# Reading a minibinder interface on an mRNA interferase

The surface covered by the binder ran from exposed loops, across a short strand, to neighbouring helices, and it mixed nonpolar side chains, accessible backbone and charged groups. It belonged to an mRNA interferase from unclassified Chloroflexota. The binder, a 68-residue minibinder, faced it with its first two helices and the loop between them.

Target sequence: MARPTEHGEIWEVAVDKRRPVVIVSRDDVGGRREGTTVAAITSTVRGLPTEVLLDHRDGFPRLCAVNCDDLKTIRKTNLDRRIGRLSETKIESLDDALRFALQLR

Starting binder: QRARRYLDYWLRVVEELDDLDDLAEFAREVIYQNFPEYAADFEAAKAEGTIEAIRDFMRRLFERRRRR

Modelled complex:
Amino acid sequence: MARPTEHGEIWEVAVDKRRPVVIVSRDDVGGRREGTTVAAITSTVRGLPTEVLLDHRDGFPRLCAVNCDDLKTIRKTNLDRRIGRLSETKIESLDDALRFALQLR
Amino acid sequence: QRARRYLDYWLRVVEELDDLDDLAEFAREVIYQNFPEYAADFEAAKAEGTIEAIRDFMRRLFERRRRR
């Protein structure tokens, strides 16, 4: 079944345990790609530029971080439920964190 | 360039967080990991119990580091 995903979407996944992730792969509007790359969201905040902090304004009741040092490519069948999408400002932060994490210009 | 990116990132987050507990948690991680010699001064600023006390402390520290 087609499963469209877009860069910056927040999904709940169940790989080893149930947890939220952010889609970092480019948009898949037709939903035909078999996999997608995601960054983990964690309550452990390290203070690194590879993190995007999320708080109550982002829909998270406690401070947490998108960890762009923790990227996994998963099958789209592991995406359970779309929780939401990062704001445009936070997508810009995500892009900066990914550039830092992957040593891109 | 990368050292400046750390300072720029930290300052951005310090200015953005609007909850005292969230700001204190983030600032504590930065200080203890990167500036442990300032831990006592940070705890004194935190004890004032305001967002502005922590922001002012972090701003002054980051400005000193940029100049050195």

However plausible they seem, all structures and binding effects described here were computed, not measured. Each round made a substitution in the baseline, meaning the best design up to that point, and was judged against it.

## Round 1: E16R

E16R gave a far poorer predicted binder and was discarded. In binder helix 1, Glu16 had formed a salt bridge with target Lys90 and a hydrogen bond from its backbone to target Arg57. The variant could not be placed reliably on the target, but a positive charge beside the lysine plausibly turned attraction into repulsion.

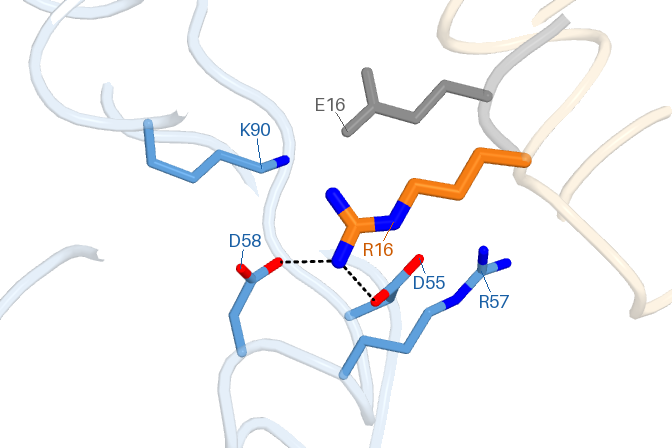
E16R, with the old side chain in gray, the new one in orange, and target Asp55, Arg57, Asp58 and Lys90 in blue. Only one of the repeated predictions is pictured each time, with dashes for its possible hydrogen bonds; the description keeps to bonds found in a majority of the models.

## Round 2: F26Y

With F26Y, the design ranked far lower. Phe26, in binder helix 2, had rested against target Gly47 and Leu53. No dependable binding geometry emerged for tyrosine, whose added hydroxyl may have been hard to accommodate on this nonpolar patch.

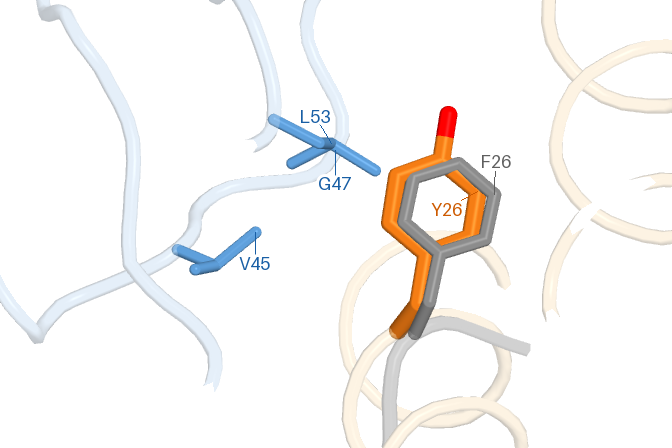
F26Y beside target Val45, Gly47 and Leu53.

## Round 3: V30R

V30R was predicted to weaken binding greatly. Val30 of binder helix 2 had only grazed target Gly47, and the variant's position on the target was uncertain. The loss of so light a contact explained little; perhaps a long, charged side chain did not fit.

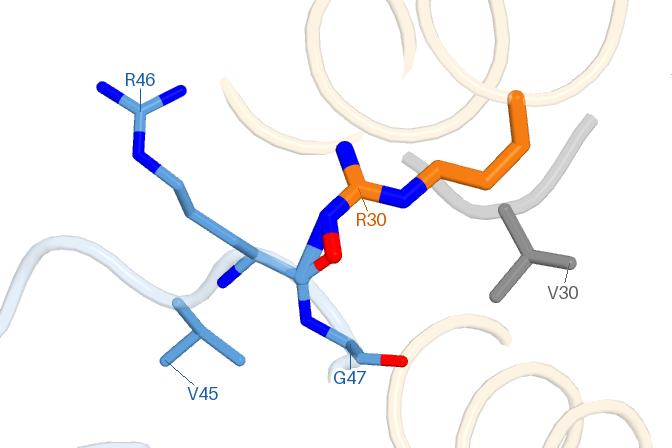
V30R with target Val45, Arg46 and Gly47.

## Round 4: R5I

R5I ranked far lower, leaving the starting design as the baseline. Arg5 in binder helix 1 had lain against target Phe100, whereas isoleucine yielded no trustworthy complex. Arginine can lay its long chain and flat, charged tip on an aromatic ring, which a short, branched residue probably could not imitate.

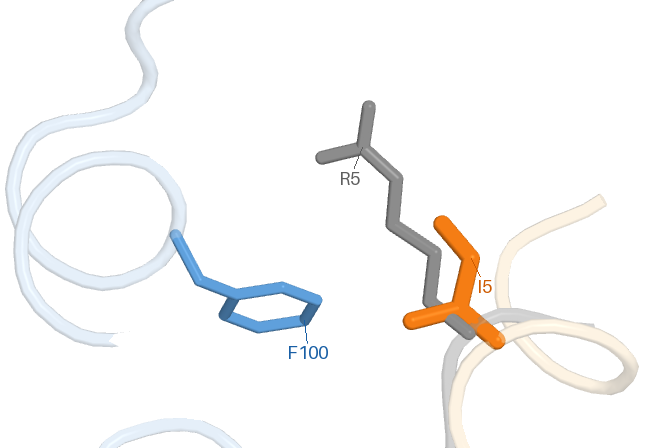
R5I next to target Phe100.

## Round 5: E25Q

E25Q produced a better predicted binder and entered the baseline. Glu25 in binder helix 2 had brushed target Leu63, while glutamine lightly touched target Ser43 and Val45 as well. With contacts this faint, the benefit may have come from removing a charge near nonpolar groups while preserving side-chain size.

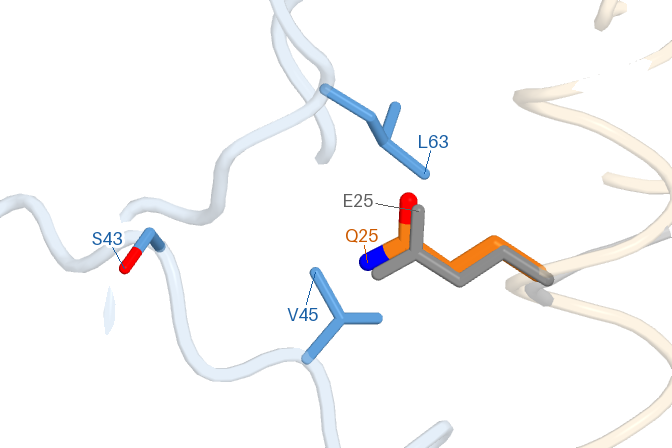
E25Q with target Ser43, Val45 and Leu63.

## Round 6: Y9R

Y9R was predicted to weaken binding and was not kept. Tyr9 in binder helix 1 had hydrogen-bonded to the backbone of target Leu48 and Glu51 and leaned on Leu48 and Pro49. Arginine retained only Pro49.

Elsewhere, binder Arg5 and Tyr6 lost target Phe100, and binder Glu16 lost its salt bridge. New contacts, including a salt bridge from binder Asp19 to target Arg62, apparently did not compensate.

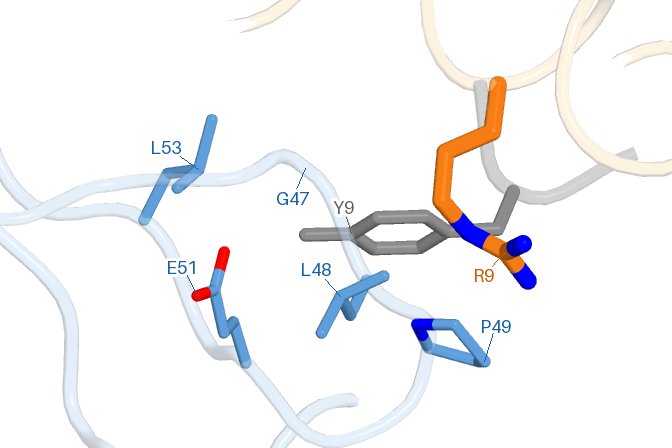
Y9R among target Gly47, Leu48, Pro49, Glu51 and Leu53.

## Round 7: D22N

D22N left predicted binding essentially unchanged, so the baseline kept aspartate. Asp22 in binder helix 2 sat against target Leu63, close to the like charge of target Asp55. Asparagine preserved the contact and removed the charge, suggesting that this repulsion had cost little.

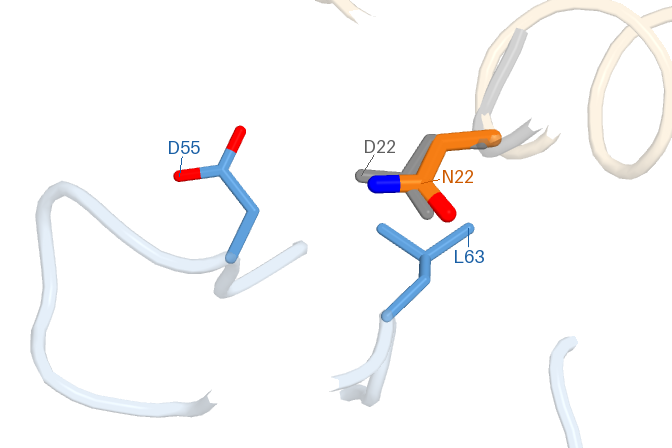
D22N near target Asp55 and Leu63.

## Round 8: E29H

A far poorer predicted binder resulted from E29H. Glu29 in binder helix 2 had skimmed target Val45 and Arg46. Histidine pressed against Arg46 and hydrogen-bonded to its backbone, while binder Tyr9 gained contact with target Gly47. These additions did not explain the drop, a reminder that extra contacts need not improve a design.

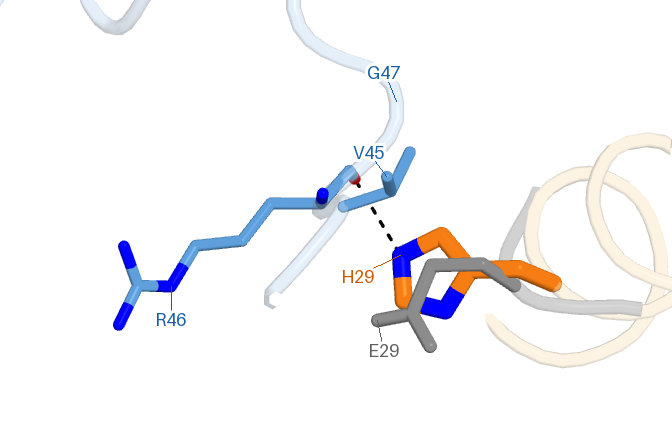
E29H beside target Val45, Arg46 and Gly47.

## Round 9: D22E

D22E ranked far lower than the baseline. The longer helix 2 side chain stayed near target Asp55 and against target Leu63, adding a hydrogen bond to the latter's backbone. However, binder Asp18 lost its hydrogen bond to target His56 and its close fit against Arg57. The extra length may have disturbed the adjacent binder loop.

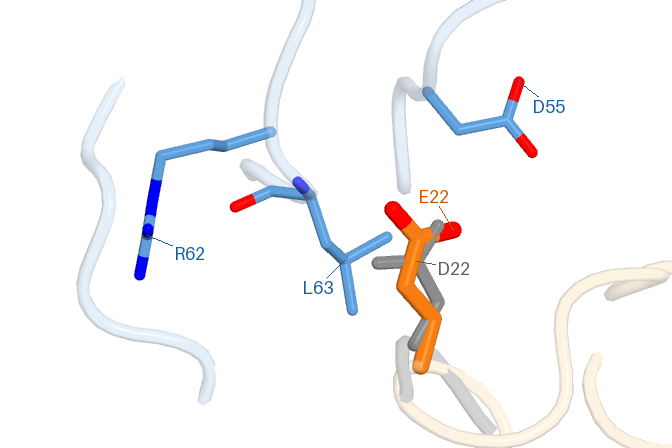
D22E with target Asp55, Arg62 and Leu63.

## Round 10: D19R

D19R was predicted to strengthen binding and was carried forward alongside E25Q. Asp19, in the binder's loop, had made no lasting contact with the target, whereas arginine reached target His56 and lay against it. That contact probably helped, as might the removal of a negative charge from an acidic stretch facing target Asp55.

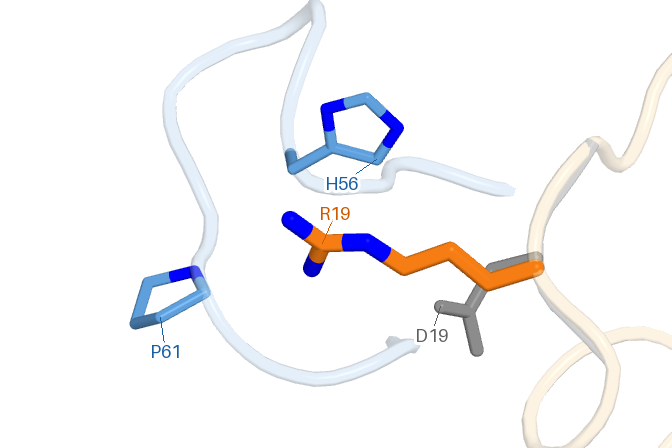
D19R near target His56 and Pro61.

## Round 11: D22Q

D22Q made a poorer predicted binder than the new baseline. Glutamine kept the helix 2 contact with target Leu63 and removed the repulsion with Asp55. Binder Gln33 gained a hydrogen bond to the backbone of target Arg46, but binder Asp18 no longer nestled against target Arg57. Since asparagine was tolerated while glutamate and glutamine were not, length seemed to be the main constraint.

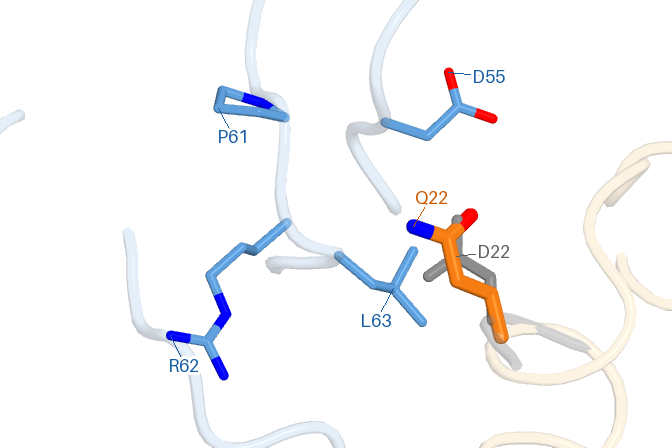
D22Q among target Asp55, Pro61, Arg62 and Leu63.

## Round 12: E29F

E29F was predicted to weaken binding sharply. On binder helix 2, phenylalanine replaced glutamate's glancing contacts with target Val45 and Arg46 by a firmer one with Arg46 alone. The contacts offered no clear cause, although the similar result with histidine suggested that rigid rings suited this site badly.

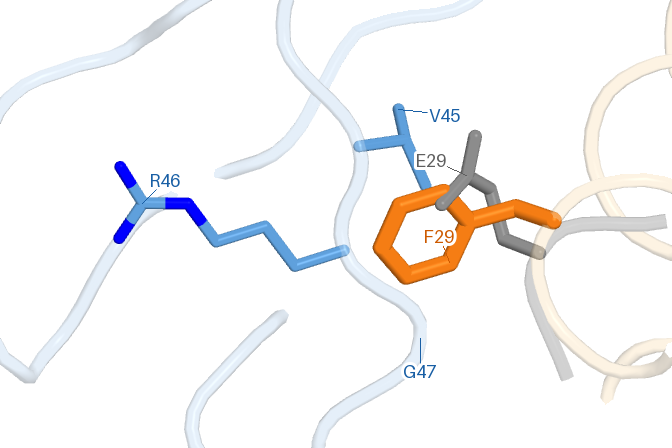
E29F with target Val45, Arg46 and Gly47.

## Round 13: E29L

E29L ranked about level with the baseline and was not adopted. Leucine settled against target Val45 and Arg46, which glutamate had only skimmed, while its helix 2 neighbour Phe26 lost target Gly47. Gain and loss may have cancelled. Because leucine also removed the charge, charge loss alone was unlikely to explain the results with rings.

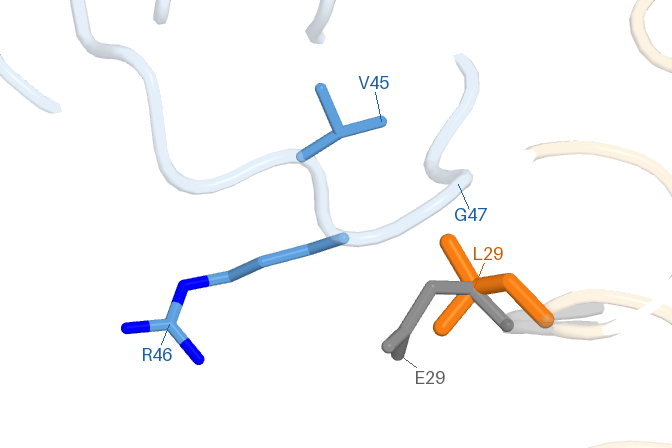
E29L alongside target Val45, Arg46 and Gly47.

## Round 14: Q25F

The Q25F variant was a much poorer predicted binder, so glutamine stayed. In this baseline, Gln25 of binder helix 2 rested on target Leu63, and phenylalanine engaged target Val45 too. The contacts did not account for the decline; the ring may have been too bulky for a partly exposed site.

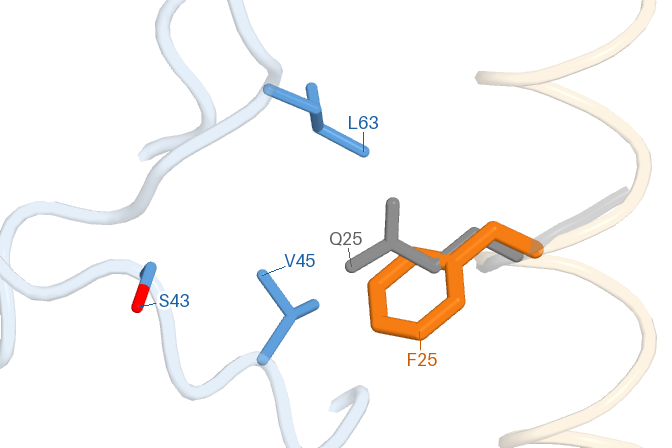
Q25F near target Ser43, Val45 and Leu63.

## Round 15: Y6I

Y6I ranked lower and was set aside. Tyr6 in binder helix 1 had lain against target Pro49 and Phe100, and isoleucine kept both partners. The difference was presumably one of fit, since an aromatic face can meet proline and phenylalanine rings more broadly than a branched side chain can.

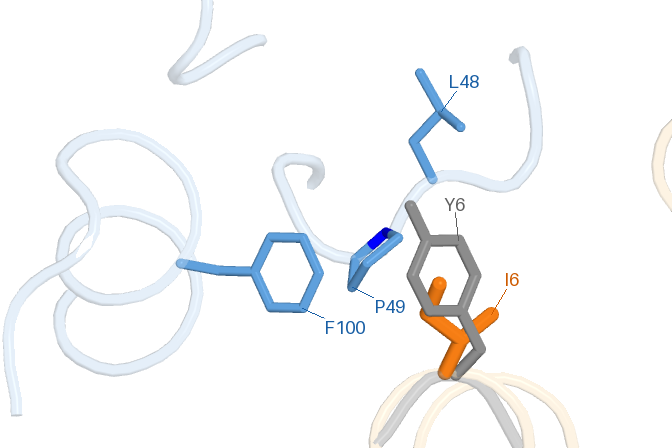
Y6I with target Leu48, Pro49 and Phe100.

## Round 16: L17E

L17E was predicted to weaken binding severely. Leu17, in the binder's loop, had made light contact with target Leu53, Asp55, Arg57 and Leu63. Glutamate gave these up and brought a negative charge close to Asp55. Repulsion and the loss of nonpolar cover over the target leucines both probably contributed.

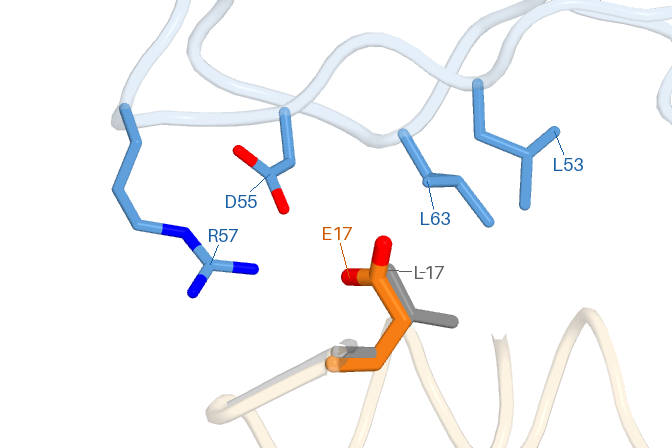
L17E among target Leu53, Asp55, Arg57 and Leu63.

## Round 17: Y9V

With Y9V, the design ranked far lower. Valine on binder helix 1 still met target Pro49, but lost tyrosine's contact with Leu48 and its hydrogen bonds to the target backbone. Binder Trp10 and Glu29 gained contacts with target Gly47 and Val45, respectively. Even so, valine was probably too small to replace the ring.

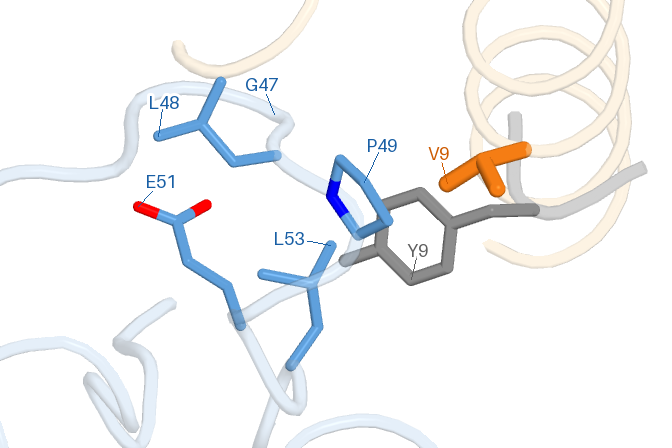
Y9V beside target Gly47, Leu48, Pro49, Glu51 and Leu53.

## Round 18: Y9F

Y9F gave a better predicted binder and became the baseline. Without the hydroxyl, this helix 1 residue lost its hydrogen bonds to the backbone of target Leu48 and Glu51, but its ring now fitted against Gly47 and Leu53 as well as Leu48 and Pro49. Taken with arginine and valine, this suggested that the ring mattered more than the hydrogen bonds, which may not have repaid the cost of taking a hydroxyl out of water.

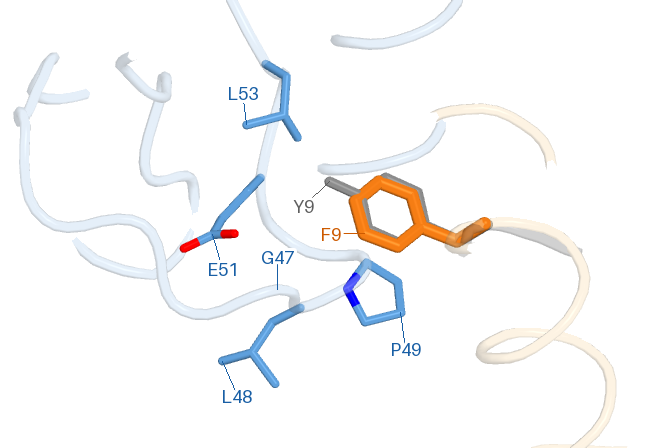
Y9F with target Gly47, Leu48, Pro49, Glu51 and Leu53.

## The resulting design

The best design overall carried Y9F+D19R+E25Q. It ranked far higher than the starting binder, and its interface was predicted with confidence.

Final binder: QRARRYLDFWLRVVEELDRLDDLAQFAREVIYQNFPEYAADFEAAKAEGTIEAIRDFMRRLFERRRRR

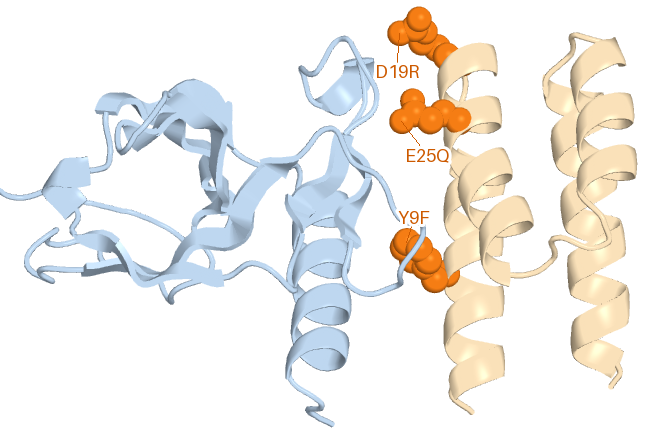
The whole final complex, with the target in pale blue, the binder in pale orange and the side chains changed by Y9F+D19R+E25Q as orange spheres.

## What this target wanted from a binder

The predictions favored aromatic side chains over the patch formed by target Gly47, Leu48, Pro49, Leu53 and Phe100. On the binder, that meant phenylalanine rather than tyrosine at positions 9 and 26, and tyrosine rather than isoleucine at 6, with the long Arg5 also reaching target Phe100. Binder Trp10 hydrogen-bonded to the backbone of target Gly47 and binder Val13 covered target Leu53, though neither was varied.

Around target His56, Arg57 and Lys90, the favored binder residues were charged: an acid at 16 and arginine at 19, with the untested Asp18 supplying a hydrogen bond and a salt bridge. Near target Leu63, the predictions preferred leucine at binder position 17, a short aspartate or asparagine at 22, and neutral glutamine at 25.

They disfavored charge reversal at binder position 16, an acid at 17, longer side chains at 22, rings at 25 or 29, arginine at 30, and loss of the ring at 9. Across this surface, a suitable size and chemistry appeared to matter more than simply adding contacts.